An aspartate on a helix of the bacterial signal transduction protein TRAP marks one edge of the site this nanobody covers. Beyond it lie a histidine, a methionine-rich patch where helices meet strands, and flanking arginines. Everything said here about structures and binding outcomes comes from computational prediction rather than measurement.

The target sequence: MSLTVNLYYTGKNGSAKRFIEAMINEGIVARIKAQPGNLKYDYFLSYEDPETVLLIDSWINQEALDKHHASDMMKEIAALRDKYDLHMKMERYKEDNGSHNDDHFLRK

The starting nanobody: QLQLVESGGGLVQAGGSMRLSCAASGTIIYYWMGWHRQAPGKQRELVAKILPSITYYDDSVKGRFTISRDNTKNTVYLQMNSLKVEDTAVYYCAAQPWFSLEIDYWGQGTQVTVSS

The predicted pose of the binder on its target:
């Protein structure tokens, strides 16, 4: 069962955006996306709060997510979060296979 | 804030077994949950740590100690078998968010004494 974690990073004076730039420029995002079982690792900017960014972080199962969290890359990420003085809020979700009615609202 | 309360310590003979428990006041799913120990006059050292599906053990305890977790009870366990006198220490439960370089929360500790 796939898992999605929404991570909200809030900084000051544009630090959350600079954190995203560092994650990209240091190749960390590319390395995460290359890890087995990564389904999504995408950053979004909050339109109404320029100091908050959202990461949508999806993995095929808990084992894949745990291997990511156990990797040496997490030390690099944690150091960047510290450097940019980011504060985090997390929401965790499981895949919902409830109703196929949602499919007719999709435009492909 | 996460509060951690250890239990299960005490006196045990060498070669014996003991199980420690750590009850958390909230969800533990976002943490490396772990056990550290501190012998008299020594620095606190990692014994074992666990994510939901991955464990790590210090070499000195591999094959003798087993860490486990129950996410529905927000509880972590340390099963200690084949205990040695050198395992005598205060054992601390610890919680480190997977996104952090540091342990954010410590329990108050439980004494484990192994007699020869």
């Amino acid at each position: 069962m796939s898992l999605t974690v929404n991570l909200y990073y809030t900084g000051k004076n544009g630090s959350a955006k600079r954190f995203i730039e560092a994650m990209i420029n240091e190749g960390i995002v590319a390395r995460i996306k290359a890890q087995p079982g990564n389904l999504k690792y995408d950053y979004f900017l909050s339109y109404e709060d320029p100091e908050t960014v959202l990461l949508i972080d999806s993995w095929i199962n808990q084992e894949a997510l745990d291997k990511h969290h156990a990797s040496d890359m997490m030390k690099e990420i944690a150091a960047l979060r510290d450097k940019y003085d980011l504060h985090m809020k997390m929401e965790r979700y499981k895949e919902d296979n409830g109703s196929h009615n949602d499919d007719h609202f999709l435009r492909k | 804030q996460l509060q951690l309360v250890e239990s299960g310590g005490g006196l045990v003979q060498a070669g014996g077994s003991m199980r420690l428990s750590c009850a958390a006041s909230g969800t533990i799913i976002y943490y490396w949950m772990g056990w550290h120990r501190q012998a008299p006059g020594k620095q606190r050292e990692l014994v074992a740590k666990i994510l939901p599906s991955i464990t790590y053990y210090d070499d000195s305890v591999k094959g003798r100690f087993t860490i486990s977790r129950d996410n529905t009870k927000n509880t972590v366990y340390l099963q200690m078998n084949s205990l040695k006198v050198e395992d005598t220490a205060v054992y601390y439960c610890a919680a480190q968010p997977w996104f952090s370089l540091e342990i954010d929360y410590w329990g108050q500790g439980t004494q484990v004494t192994v007699s020869s």

Numbering runs sequentially along each chain, not by an antibody scheme. In the nanobody's CDR1, Ile29, Tyr30 and Trp32 cover target Arg92, Met90 and Ala70. CDR2 gathers around the aspartate, target Asp66, while Trp98, Phe99 and Leu101 of CDR3 lie across target His69, the methionines and Ala78. Each candidate mutates the best nanobody so far, which I call the reference.

With Trp98Ser/Phe99Val, the modelled interface improves. The tryptophan spans target Leu7, His69, Met74 and Met90, whereas serine touches only His69 and hydrogen-bonds to it. Valine takes up contact with target Leu7 and His69, keeping Met88 and the backbone hydrogen bond to Arg81. Two adjacent aromatics may have been crowded, though neither mutation is tested alone. This becomes the reference.

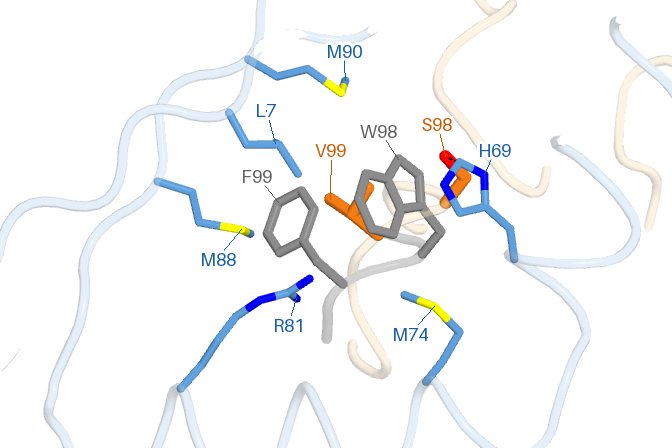
Trp98Ser/Phe99Val, with old side chains gray, new ones orange, and target residues including Leu7, His69 and Arg81 blue. In every panel, a dashed line is a polar contact in that particular model; the text follows the consensus of the predictions, so the two can differ.

Ser98Asn/Val99Tyr is expected to be a much weaker binder. Asparagine still hydrogen-bonds to target His69, and tyrosine keeps target Arg81 and Met88 but loses valine's contacts with Leu7 and His69. That loss may contribute, but hardly explains so large a drop.

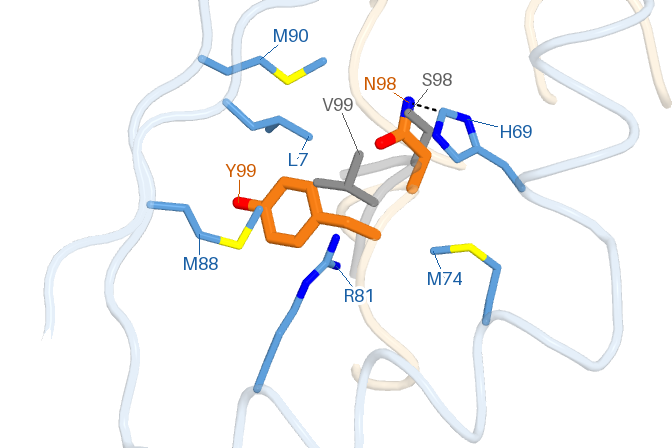
Ser98Asn/Val99Tyr beside target Leu7, His69, Arg81 and Met88.

Ile29Val/Leu51Tyr makes the modelled interface deteriorate sharply. In the reference, Ile29 only grazes target Arg92, and Leu51 rests against target Asp66. The candidate cannot be placed reliably, so crowding of the helix by the larger tyrosine is only a guess.

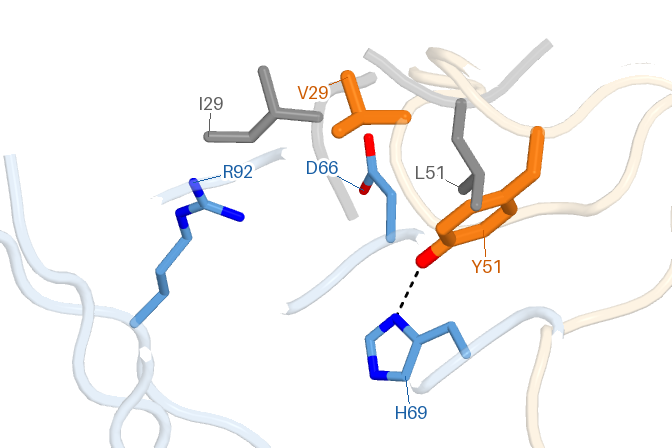
Ile29Val/Leu51Tyr with target Asp66, His69 and Arg92.

For Leu51Ala/Ile54Arg, the prediction is a far weaker binder, with no dependable binding geometry. Both original side chains lie against target Asp66, and the isoleucine also meets Lys67. Alanine would remove nonpolar surface, while arginine would bring a positive charge near that lysine. Either could be costly.

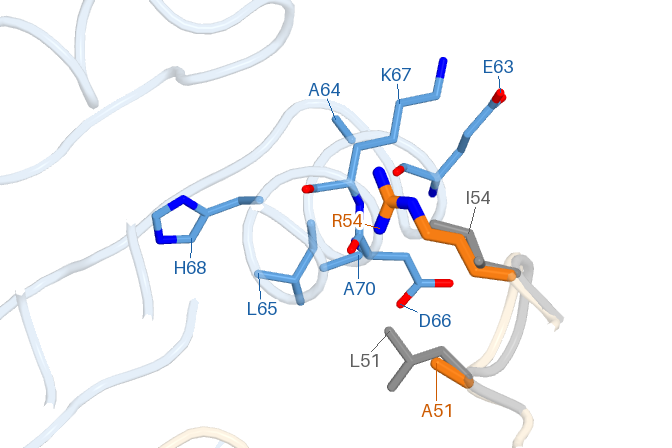
Leu51Ala/Ile54Arg overlaid on the reference pose, near target Glu63, Asp66 and Lys67.

Val99Tyr alone leaves the modelled interface about as good as before. Tyrosine keeps target Met88 and adds Met90, giving up Leu7, His69 and the backbone bond to Arg81. This suggests that the earlier drop with Ser98Asn/Val99Tyr involves the asparagine, alone or in combination. The reference keeps valine.

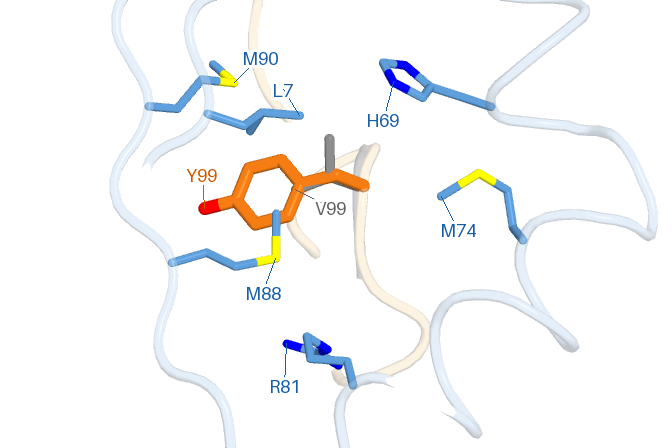
Val99Tyr among target Leu7, His69, Arg81, Met88 and Met90.

Under Ile54Arg/Ser98Val, the modelled interface deteriorates badly, and the nanobody's position becomes uncertain. Valine cannot make serine's side-chain hydrogen bond to target His69, and arginine again replaces the isoleucine lying along target Asp66 and Lys67. Ile54Arg is now suspect, but has not been isolated.

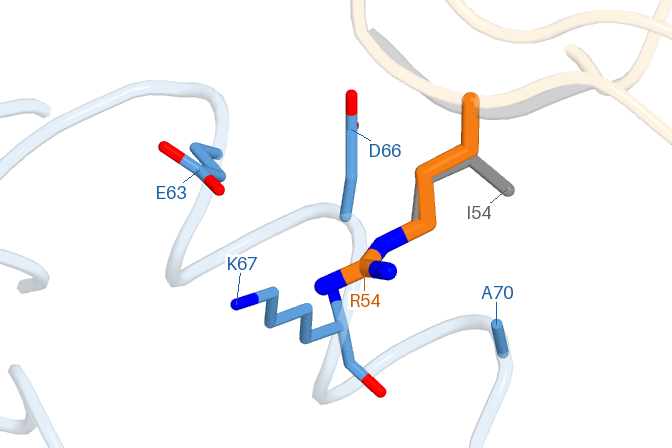
Ile54Arg superimposed on the reference pose, with target Glu63, Asp66, Lys67 and Ala70.

Tyr30Asp/Ser98Thr is expected to bind more weakly. Aspartate stays on target Met90 and replaces tyrosine's packing against Arg92 with a salt bridge. Threonine preserves the hydrogen bond to target His69, but nanobody Val99 loses touch with that histidine. An exposed salt bridge often gains little over interactions with water, and here it may not repay the lost packing.

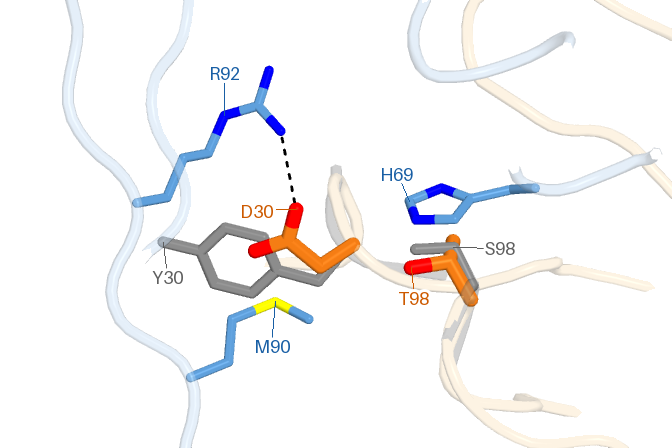
Tyr30Asp/Ser98Thr with target His69, Met90 and Arg92.

Pro52Arg/Val99Tyr gives a much weaker predicted binder whose contacts cannot be trusted. Since Val99Tyr alone is neutral, the arginine is the likelier cause. The proline it replaces touches target Gln62, and its rigid ring may help shape CDR2.

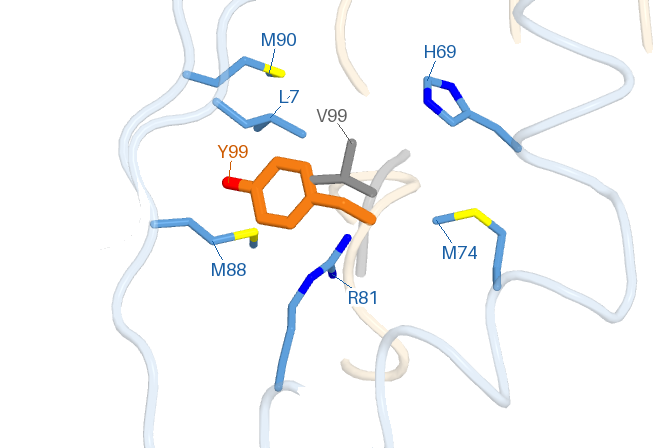
Val99Tyr laid over the reference pose, near target Leu7, His69, Arg81 and Met88.

With Ser53Lys/Val99Asp, the modelled interface deteriorates greatly, leaving no reliable pose. Nanobody Ser53 hydrogen-bonds to target Asp66 through both backbone and side chain, a geometry that lysine may not match despite its favorable charge. Aspartate, meanwhile, would put a charge where valine meets the nonpolar target residues Leu7 and Met88.

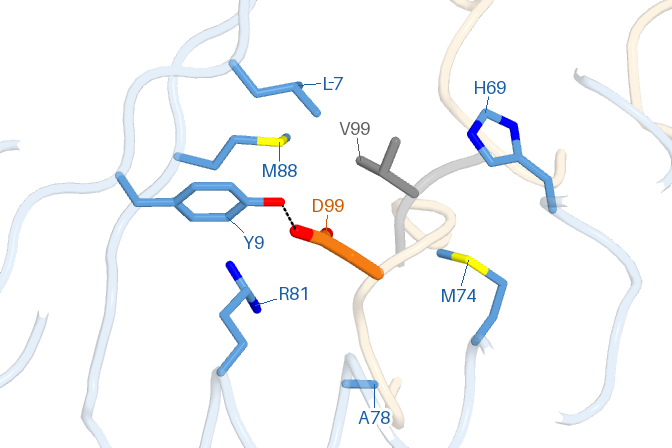
Val99Asp among target Leu7, Tyr9, His69, Arg81 and Met88.

Ser100Trp is expected to be a far weaker binder. The serine only brushes target Arg81, and the tryptophan candidate has no clear placement, so contacts do not explain the result. The loop may simply lack room for an indole.

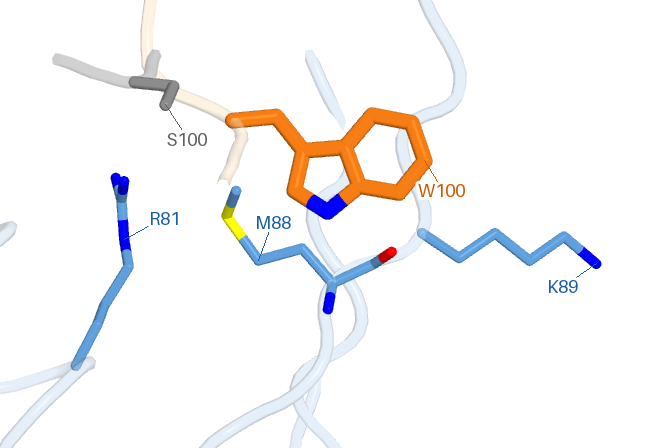
Ser100Trp overlaid on the reference pose, beside target Arg81, Met88 and Lys89.

Pro97Phe/Val99Tyr improves the modelled interface. Proline has no consistent target contact, whereas phenylalanine lies against target Arg81, Met88 and Met90. Tyrosine exchanges target His69 for Met74 and Ile77, retaining Leu7, Met88 and the backbone bond to Arg81. Nanobody Ser100 gains a hydrogen bond to target Arg81, while Ser98 loses its bond to target His69. Tyrosine alone is neutral and sits differently, so the phenylalanine plausibly both adds packing and redirects its neighbor. Both mutations enter the reference.

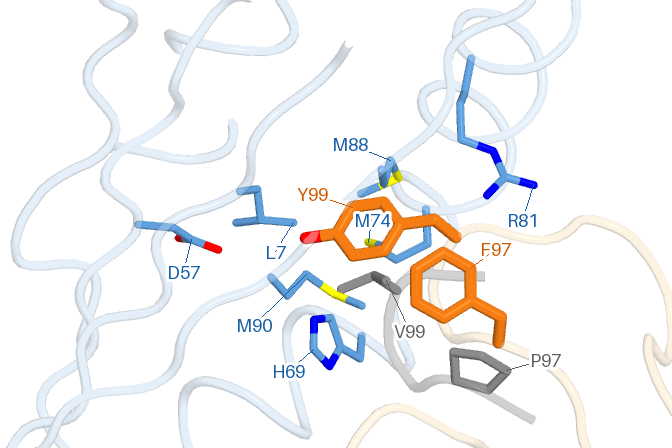
Pro97Phe/Val99Tyr with target Leu7, Met74, Arg81, Met88 and Met90.

Ser53Arg/Ser98Leu is expected to be a stronger binder and becomes the reference. Arginine gives up serine's side-chain bond to target Asp66, keeps the backbone bond, and stretches along Gln62, Glu63 and Asp66. Nanobody Ile54 gains a backbone bond to the same aspartate. Leucine touches target His69, as serine does, but offers more nonpolar surface. This comparison alone cannot say which mutation helps.

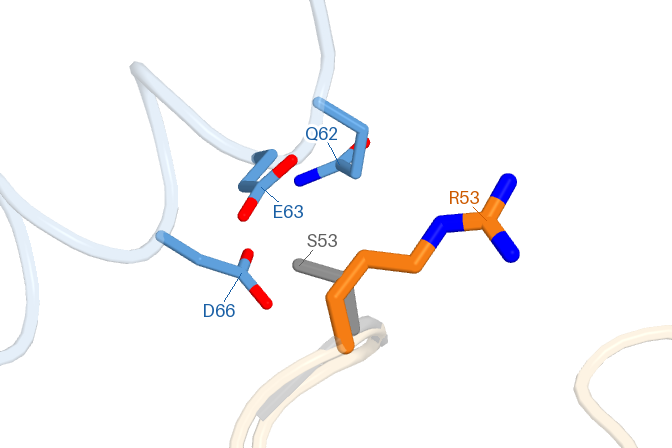
Ser53Arg beside target Gln62, Glu63 and Asp66.

With Leu101Lys, the modelled interface deteriorates. Leucine covers target Lys75, Ala78 and Ala79, while lysine reaches only Ala79. This alanine-rich helix face seems to suit a branched hydrophobic side chain better than a flexible, charged one.

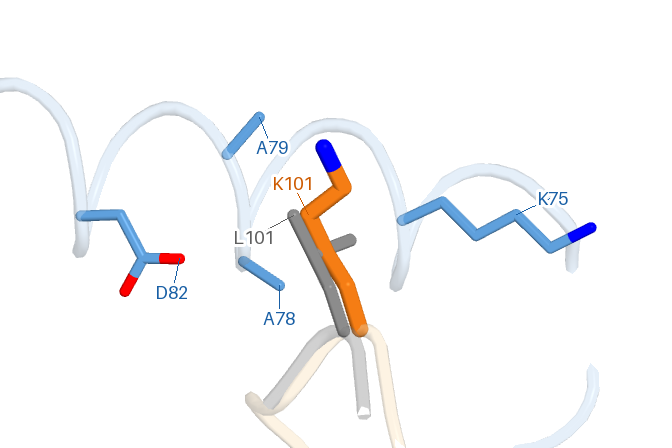
Leu101Lys with target Lys75, Ala78, Ala79 and Asp82.

Arg53Lys/Phe97Leu is predicted to be a much weaker binder, without a trustworthy pose. Lysine keeps the charge near target Glu63 and Asp66 but lacks arginine's broad guanidinium group, and leucine removes the ring lying on target Arg81, Met88 and Met90. Both look conservative, yet either may matter.

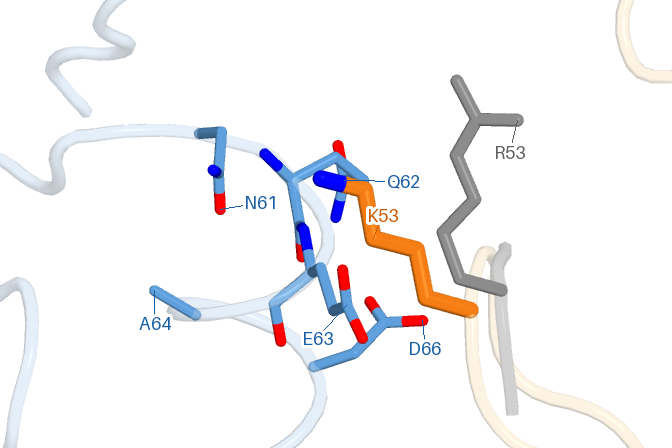
Arg53Lys superimposed on the reference pose, near target Gln62, Glu63 and Asp66.

Arg53Ser improves the modelled interface and is carried forward. Serine restores the side-chain hydrogen bond to target Asp66, apparently outweighing the loss of arginine's packing and of nanobody Ile54's backbone bond. The new reference differs from the Pro97Phe/Val99Tyr candidate only by Ser98Leu, so the gain over that candidate belongs to leucine. A successful pair can thus hide an unfavorable mutation.

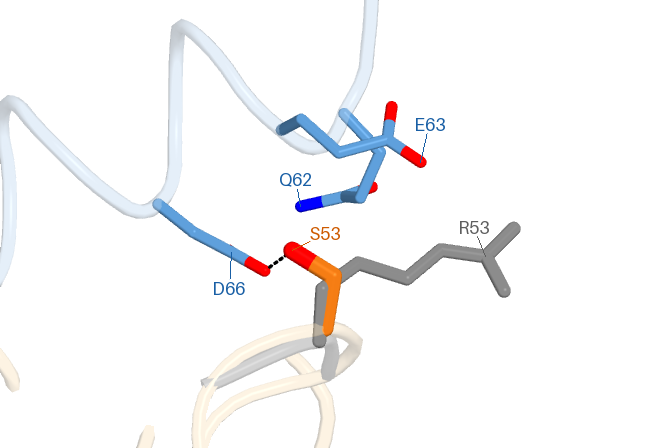
Arg53Ser beside target Gln62, Glu63 and Asp66.

After Ile29Ser/Ser53Gly, the modelled interface deteriorates severely, and no placement is convincing. Serine would offer less surface to target Arg92 than isoleucine does. Glycine removes the hydroxyl that bonds to target Asp66 and may also loosen CDR2.

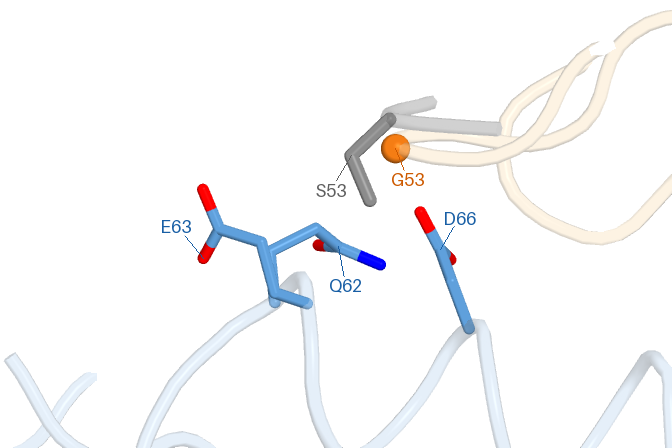
Ser53Gly laid over the reference pose, with target Gln62, Glu63 and Asp66.

Ser53Asn/Tyr99Thr is expected to bind far more weakly. Asparagine would alter the hydrogen-bond geometry at target Asp66, and threonine is probably too short to span target Leu7, Met74, Ile77 and Met88 as tyrosine does. With the pose uncertain, both explanations remain inferences.

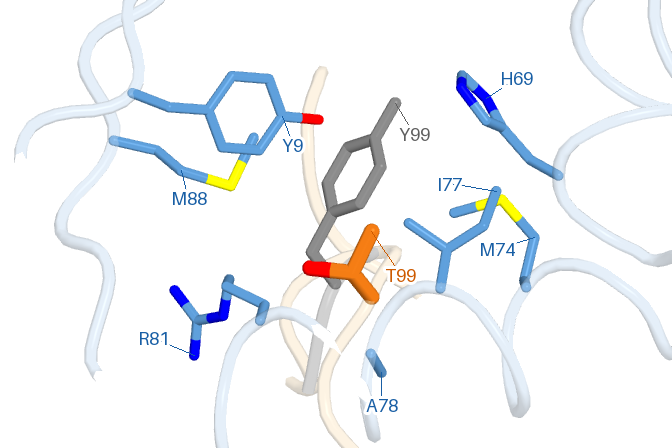
Tyr99Thr overlaid on the reference pose, among target Met74, Ile77, Arg81 and Met88.

Ser53Gly/Leu98Ile makes the modelled interface deteriorate steeply, with no reliable arrangement of the chains. The hydroxyl facing target Asp66 is again missing, while isoleucine moves the side-chain branch closer to the backbone beside target His69. Both glycine candidates fare poorly, though each carries a second mutation.

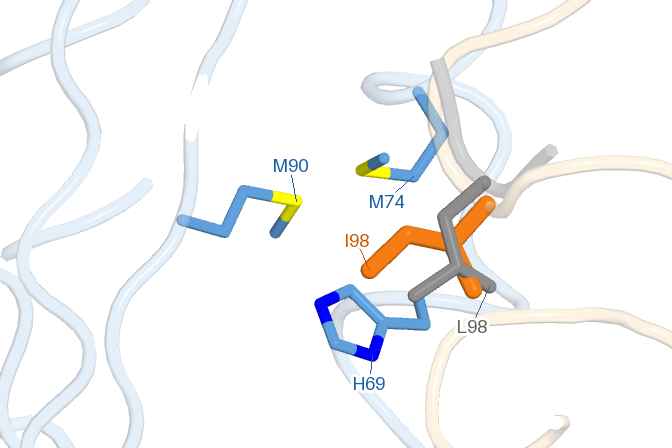
Leu98Ile superimposed on the reference pose, near target His69, Met74 and Met90.

The best of the series is the Arg53Ser candidate, which differs from the start by Pro97Phe/Trp98Leu/Phe99Tyr. Its interface is confidently modelled, and it is expected to be a much stronger binder than the starting nanobody.

Its sequence: QLQLVESGGGLVQAGGSMRLSCAASGTIIYYWMGWHRQAPGKQRELVAKILPSITYYDDSVKGRFTISRDNTKNTVYLQMNSLKVEDTAVYYCAAQFLYSLEIDYWGQGTQVTVSS

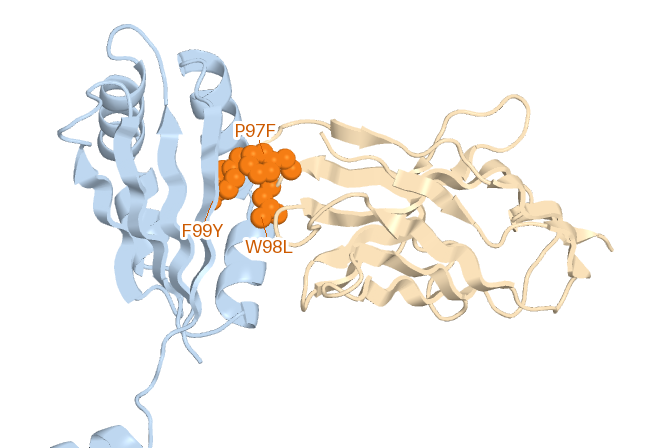
The whole final complex, with the target pale blue, the nanobody pale orange and the side chains that differ from the start as orange spheres.

For this target, the predictions favor a hydrophobic CDR3: Phe97 against target Arg81, Met88 and Met90, paired with Tyr99 reaching target Leu7, Met74 and Ile77 and making a backbone bond to Arg81. They prefer leucine at nanobody position 98, against target His69, and at 101, against target Ala78 and Ala79. In CDR2, they favor a small hydrogen-bonding Ser53 at target Asp66, framed by the nanobody's nonpolar Leu51, Pro52 and Ile54. The case for keeping that frame, and Ile29 and Tyr30 in CDR1, rests only on paired mutations. The predictions argue against tryptophan at nanobody position 100 and lysine at 101 and, less directly, against glycine at 53, asparagine at 98, and charged side chains at 30, 52, 54 or 99.